The target is a glyoxalase superfamily protein from Tateyamaria. The site spans strands, loops and part of a helix, mixing hydrophobic side chains with charged ones and exposed backbone.

Target sequence: MLFHPAIPIFRCFDERLARDFYLGFLGFVETFAFRQDRDGPLCLGVQLGKCRLHLSEFFGDASPGGSIRIEMDDVHGFCAAVLAKDDPHARPEVQRQPWGMDDMTMSDPFGNRLIFCTDIPDGAG

The starting design, an 88-residue minibinder: MRINIYKEKGRIAVHVDDGNRILDNPPEGEEEKYSELKALVESYSENASNGLVFFEDLEEAEKYLEKALEILKKHGEKDVKIEVFKQR

The predicted pose of the binder on its target:
Amino acid sequence: MLFHPAIPIFRCFDERLARDFYLGFLGFVETFAFRQDRDGPLCLGVQLGKCRLHLSEFFGDASPGGSIRIEMDDVHGFCAAVLAKDDPHARPEVQRQPWGMDDMTMSDPFGNRLIFCTDIPDGAG
Amino acid sequence: MRINIYKEKGRIAVHVDDGNRILDNPPEGEEEKYSELKALVESYSENASNGLVFFEDLEEAEKYLEKALEILKKHGEKDVKIEVFKQR
Repeated sequence: MLFHPAIPIFRCFDERLARDFYLGFLGFVETFAFRQDRDGPLCLGVQLGKCRLHLSEFFGDASPGGSIRIEMDDVHGFCAAVLAKDDPHARPEVQRQPWGMDDMTMSDPFGNRLIFCTDIPDGAG
Repeated sequence: MRINIYKEKGRIAVHVDDGNRILDNPPEGEEEKYSELKALVESYSENASNGLVFFEDLEEAEKYLEKALEILKKHGEKDVKIEVFKQR
């Protein structure tokens, strides 16, 4: 029996803001978009590397204000890349944690928390 | 600083966002502003770091927004963007 990585579900309140933040700002790619009705709630599948998320306007799919940790290989490089983008108000920073990781904690437009994190390399300390 | 207001059927969500930072992580030199914003959110929500608060009553949402704007004005914020989003 083989389990694959979990796909977190985040509560989403607006399609444009979700697309601007996840696709435009963070560089996720869309994997699907589902609406049962043209004017109904959206479920948007997004992926960045091996990280897959569902962003859902469906009431009951997720509680608002979710939180995930996303392990990746270069959180400092990623922070620099997002700071270089067209959004002059973006202010993320990397914080060194006592448990041996560098974290960049961000809020999406809906109060969901993304914690991008990288192991501190041996010999960096 | 941005304040997004999501009008859903039966409730209003207000999200206070400062550059995609959570309220637990103030930038250097902005600790007092973030502490006051966090305290305001905590009076209405269990998880203040998210900066997201729900209301069923428009008057309560307006009172909350007024308090948030007073804190921002006290700390010199001049470019607060307030956007309202309606359910489709």

All structures and substitution effects here come from computational prediction, not measurement. Each design modifies the running best, and its substitutions carry forward only if predicted binding improves.

## Design 1: position 15

With H to F at position 15 in place, the target is predicted to be engaged worse than by the starting design. Binder H15, on the second strand, hydrogen-bonds to target S107 and the P109 backbone. Phenylalanine still rests against target P109 and G111 but cannot make those bonds. The neighbouring binder loop also loses backbone bonds to target R91 and S107, so the cost probably extends beyond one side chain.

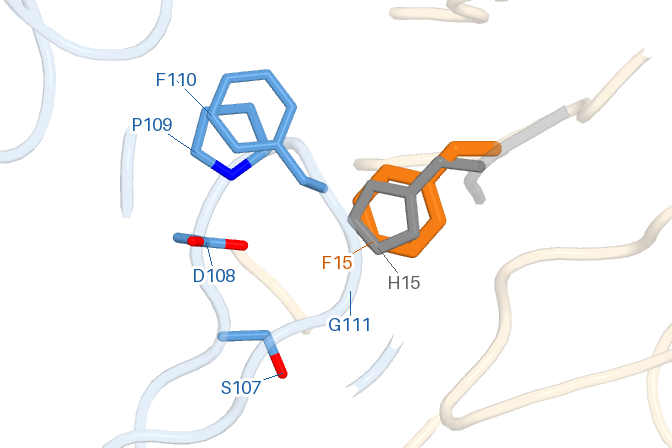
H to F at position 15 near target S107, P109 and G111, with the old side chain gray, the new one orange and target residues blue. Dashes in these pictures mark polar contacts in a single prediction; the text follows the consensus of the predictions, so the two can differ.

## Design 2: position 15

H to K at position 15 may render the binder less potent, according to the prediction. Lysine touches target P109 but reproduces neither histidine's hydrogen bonds nor its contact with target G111. Polarity alone seems insufficient here.

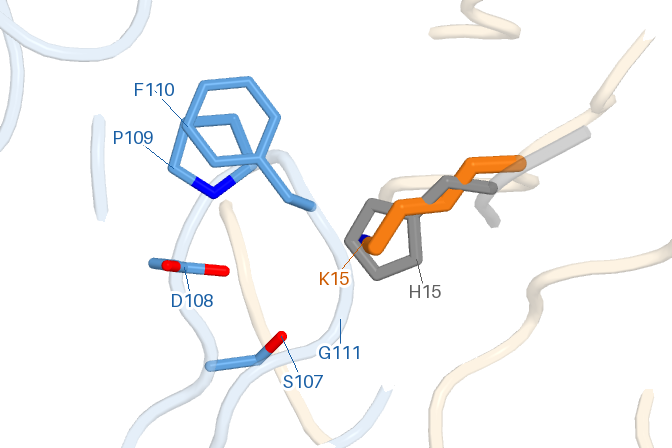
H to K at position 15, with target S107 through G111.

## Design 3: positions 2 and 88

The variant with R to P at position 2 and R to N at position 88 is predicted to be a far weaker binder. Position 2 loses a glancing contact with target H89, while position 88 trades a salt bridge to target E15 for contact with D39. Proline could also disturb the binder's first strand, but the two effects cannot be separated.

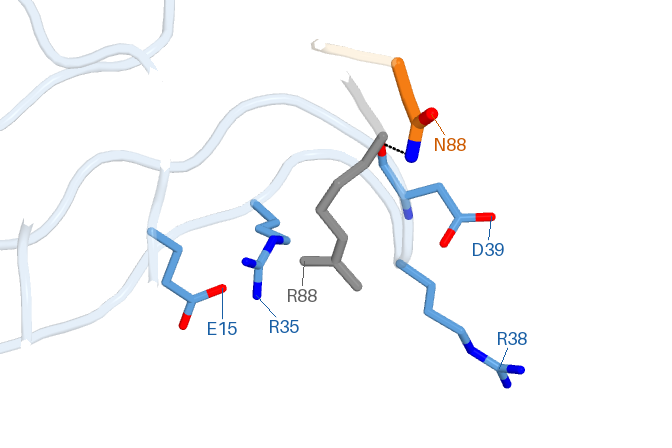
R to N at position 88, with target E15, R35, R38 and D39.

## Design 4: position 4

For predicted binding, N to Y at position 4 is detrimental. This first-strand asparagine only grazes target L17 and P109, whereas tyrosine sits against both. However, binder G19 and N20 lose their backbone bonds to target R91 and S107, suggesting that the larger ring shifts the binder's seating.

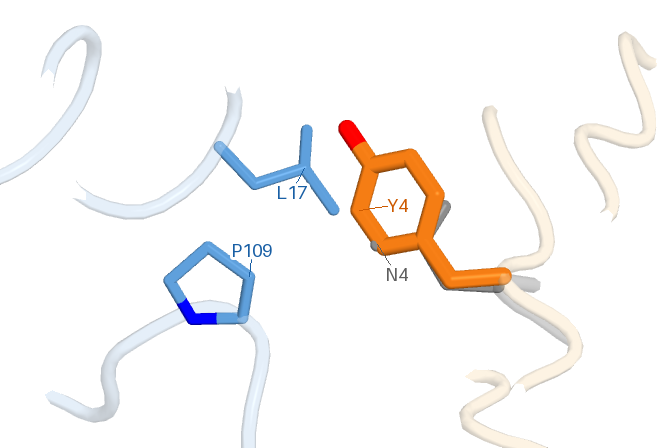
N to Y at position 4, with target L17 and P109.

## Design 5: positions 15 and 88

Here's the takeaway for H to Q at position 15 with R to M at position 88: predicted binding deteriorates sharply. The original residues supply hydrogen bonds to target S107 and P109 and a salt bridge to target E15. This variant cannot be placed reliably on the target, so its contacts and the cause of the drop remain uncertain.

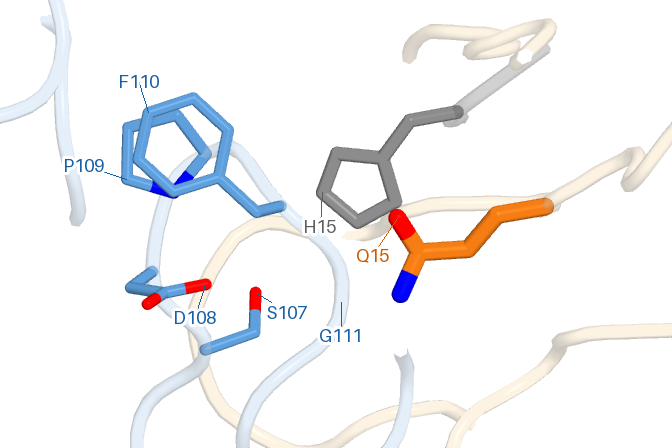
H to Q at position 15, with target S107 through G111.

## Design 6: position 11

With R to K at position 11, modelled engagement is far worse. Binder R11, on the second strand, lies near the target's own R11, an apparently repulsive pairing. Lysine makes no consistent contact, and the salt bridge from binder D18 to target R91 is among the losses elsewhere. The local contacts do not explain so large a drop.

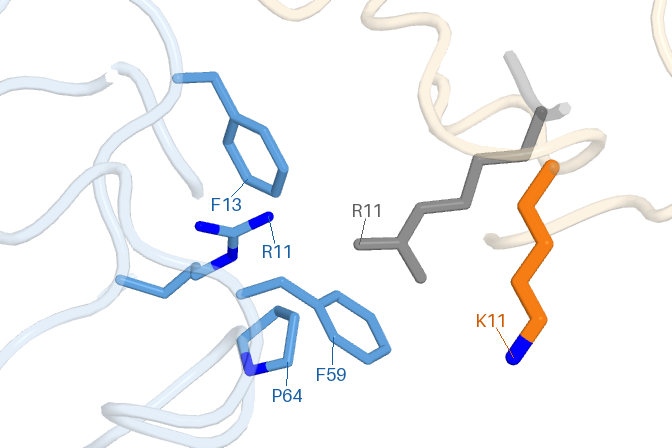
R to K at position 11, with target R11, F13, F59 and P64.

## Design 7: position 54

F to I at position 54 is expected to make the binder far less potent. Either side chain reaches from the third strand to target F13 and P64. Perhaps the flat ring fits better than a branched chain and helps orient the binder, since contacts with target R113 and Q95 are lost elsewhere.

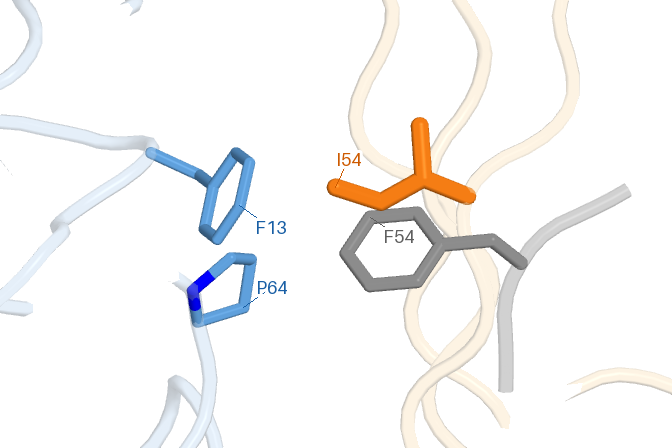
F to I at position 54, with target F13 and P64.

## Design 8: positions 27 and 30

Combining P to M at position 27 with E to D at position 30 gives a weaker predicted binder. In this loop, binder P27 brushes target R91 and binder E30 forms a salt bridge with it. Neither replacement holds that contact. Aspartate may be too short, or losing proline may loosen the loop.

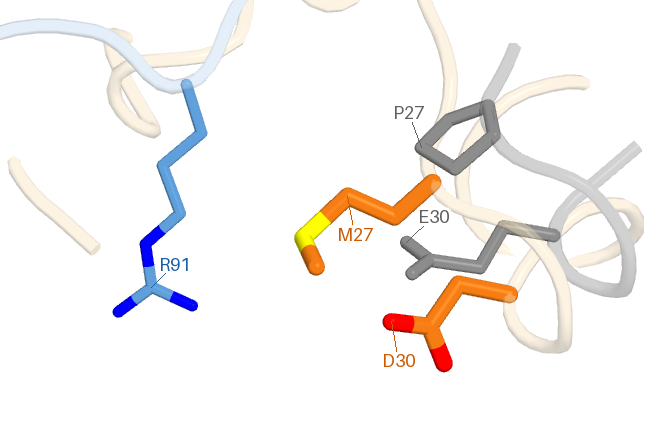
P to M at position 27 and E to D at position 30, with target R91.

## Design 9: position 22

For predicted binding, I to P at position 22 is beneficial. Isoleucine lies against target T105 and R113, and proline adds M106 and S107. Binder D24 gains a salt bridge to target R113, while binder R2 and D17 engage target H89. Proline plausibly holds this loop in a shape that suits the target strand. This becomes the running best.

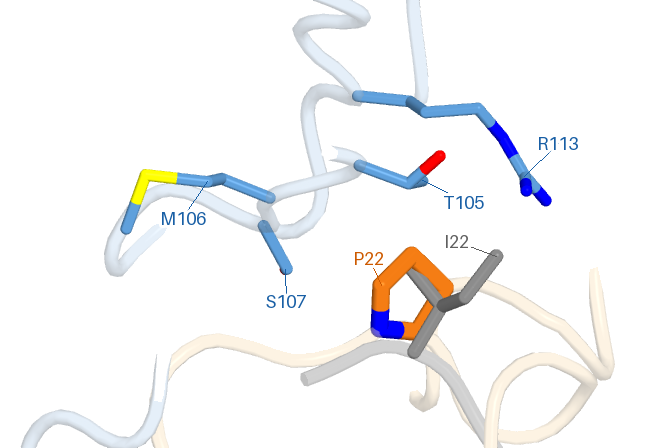
I to P at position 22, with target T105, M106, S107 and R113.

## Design 10: position 6

The takeaway for Y to V at position 6 is that computed binding deteriorates. From the first strand, tyrosine contacts target F13, L17 and F110 and hydrogen-bonds to the P109 backbone. Valine reaches only target F13 and D14, probably leaving this hydrophobic patch underfilled.

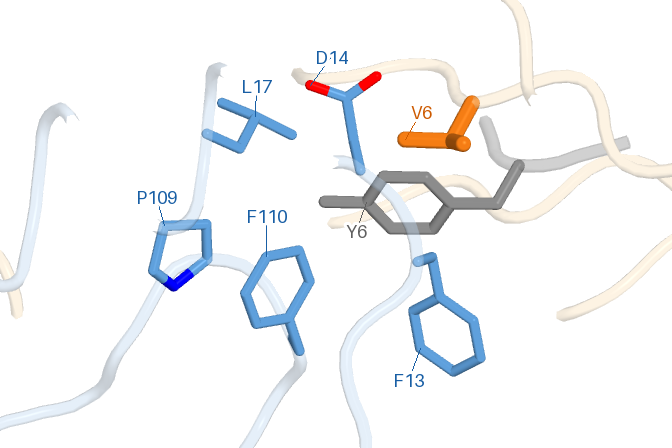
Y to V at position 6, with target F13, D14, L17, P109 and F110.

## Design 11: position 2

With R to F at position 2, the target is predicted to be engaged about as well as by the running best. Both side chains lean on target H89, suggesting that this contact needs no positive charge. Binder R2 stays.

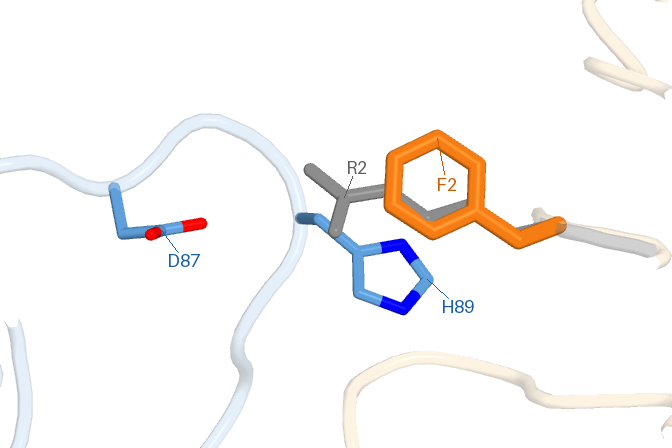
R to F at position 2, with target D87 and H89.

## Design 12: position 30

E to R at position 30 is predicted to render the binder less potent. Glutamate's salt bridge with target R91 gives way to contact between two arginines. Replacing attraction with repulsion is the likely cost.

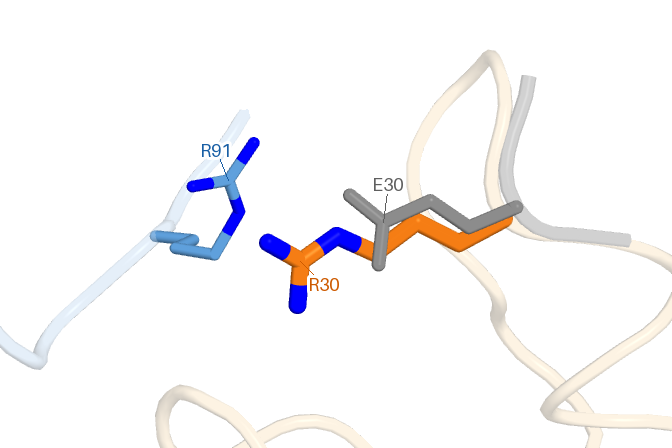
E to R at position 30, with target R91.

## Design 13: positions 15 and 20

As a variant of the running best, H to F at position 15 with N to Y at position 20 is a stronger predicted binder. In the loop, binder N20 touches target F21. Tyrosine extends that to target F25, H89, A90 and M106, keeping the backbone-to-backbone bond with S107. Binder F15 still lies against target P109 and G111 but gives up histidine's bond to the P109 backbone.

Filling a largely hydrophobic pocket is an appealing explanation, though the tyrosine is never tested alone. Phenylalanine may also cost less than in design 1, because binder H15 has already lost its bond to target S107 in this background. Both substitutions carry forward.

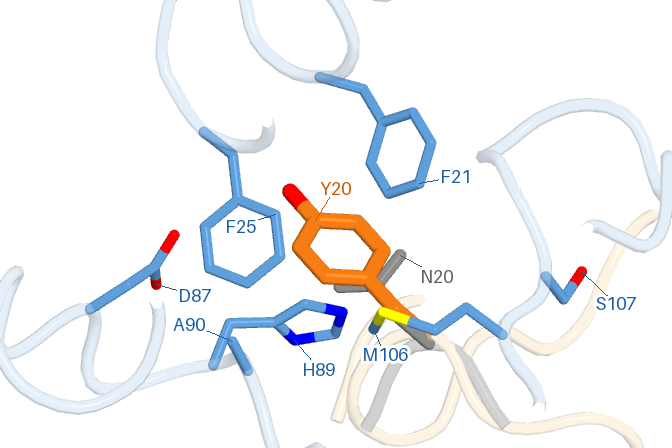
N to Y at position 20, with target F21, F25, H89, A90, M106 and S107.

## Design 14: positions 21 and 30

For modelled binding, R to L at position 21 with E to R at position 30 is detrimental. Binder R21, in the loop, bonds to the target R91 backbone and forms a salt bridge with target E93, whereas leucine merely rests on R91. Position 30 again puts like charges together. That substitution is unfavorable alone in design 12, so leucine's share is unclear.

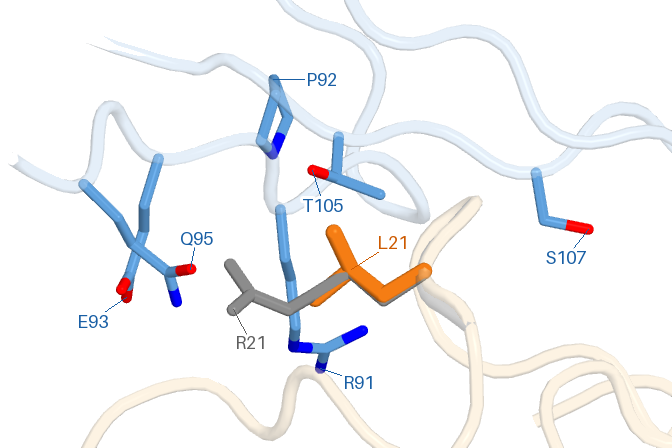
R to L at position 21, with target R91, P92 and E93.

## Design 15: positions 36 and 88

Here's the takeaway for E to D at position 36 with R to K at position 88: predicted binding holds about steady. Position 36, in the first helix, has no lasting target contact either way, and position 88 loses only a faint touch on target D39. These charge-preserving changes appear peripheral, and neither is kept.

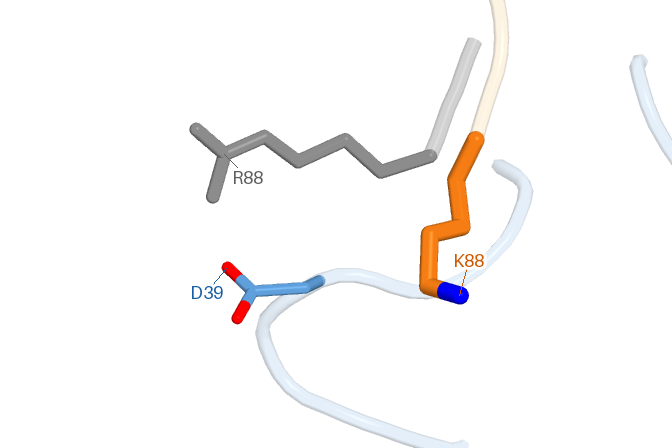
R to K at position 88, with target D39.

## Design 16: position 6

With Y to F at position 6, computed engagement roughly matches the running best. The ring keeps its contacts with target F13, L17 and F110. The hydroxyl's bond to the target P109 backbone disappears, while binder N4 gains one there. Alongside the valine result, this suggests that the ring matters more than the hydroxyl. Binder Y6 stays.

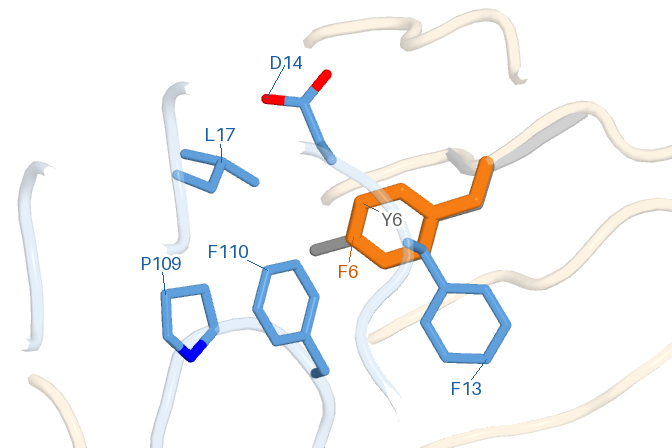
Y to F at position 6, with target F13, L17, P109 and F110.

## Design 17: positions 20 and 24

Y to V at position 20 with D to Y at position 24 is expected to leave the binder far less potent. Valine contacts target A90, R91 and P92, losing F21, F25, H89, M106 and the backbone bond to S107. Further along the loop, tyrosine touches target R113 but cannot replace aspartate's salt bridge. Either loss could contribute.

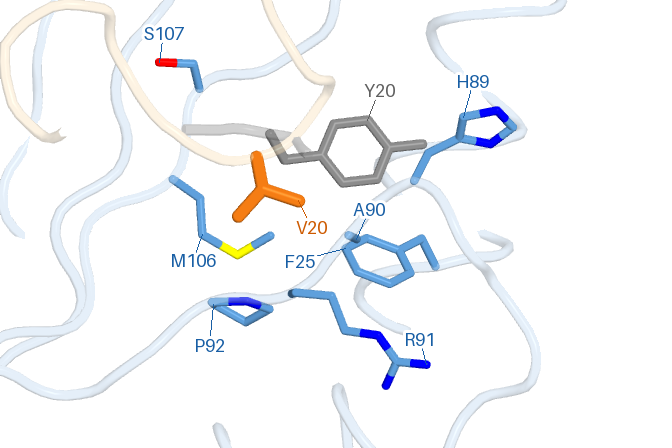
Y to V at position 20, with target F25, H89, A90, R91, P92 and M106.

## Design 18: position 4

The variant with N to I at position 4 is a far weaker binder in the prediction. Asparagine skims target L17 and P109, and isoleucine only skims target P109, F110 and G111. Losses elsewhere include the salt bridge from binder E83 to target R16. That hints at altered seating, but the local contacts leave the size of the drop unexplained.

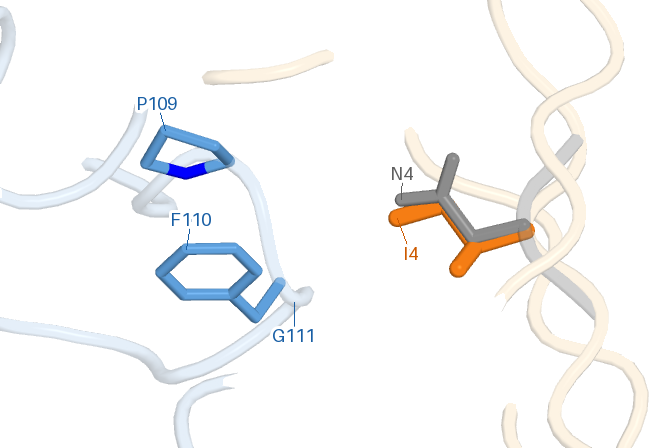
N to I at position 4, with the old binder laid onto the new pose beside target P109, F110 and G111.

## What this target wants

The overall best is design 13, predicted to bind far better than the start and with a confidently modelled interface. It carries H to F at position 15, N to Y at position 20 and I to P at position 22.

Its sequence: MRINIYKEKGRIAVFVDDGYRPLDNPPEGEEEKYSELKALVESYSENASNGLVFFEDLEEAEKYLEKALEILKKHGEKDVKIEVFKQR

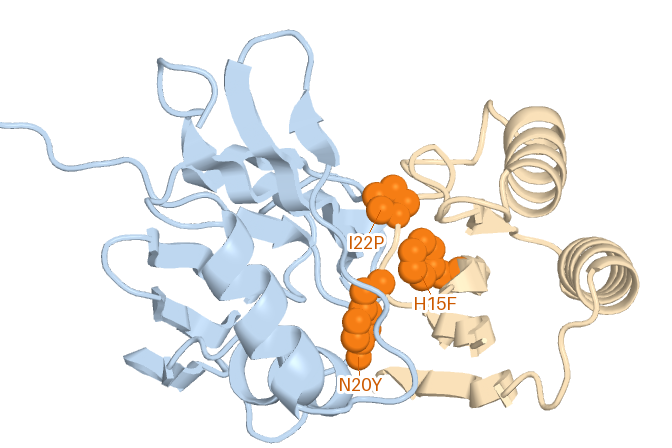
The whole final complex, with the target pale blue, the binder pale orange and side chains that differ from the start as orange spheres.

The predictions favor two areas of close packing. In one, aromatic rings at binder positions 6 and 54 cover target F13, L17, P64 and F110, with tyrosine or phenylalanine serving at position 6. In the other, binder P22 lies along target T105 through S107, and binder Y20 reaches target F21, F25 and M106 while pairing with the S107 backbone. Between them, binder F15 covers target P109 and G111, though it is favored only in the company of Y20 and P22. In the starting background, histidine does better.

Around these areas, the predictions favor complementary charges, most directly binder E30 against target R91. The best design also pairs binder R21 with target E93 and binder D24 with target R113, although neither is tested alone. Binder positions 2, 36 and 88 tolerate some change.

To preserve predicted binding, avoid trading the rings at binder positions 6 and 54 for smaller branched chains, or putting a positive charge at position 30. Keep binder N4 and R11 too: their contacts look unimportant or even unfavorable, yet every replacement tried is predicted to weaken binding.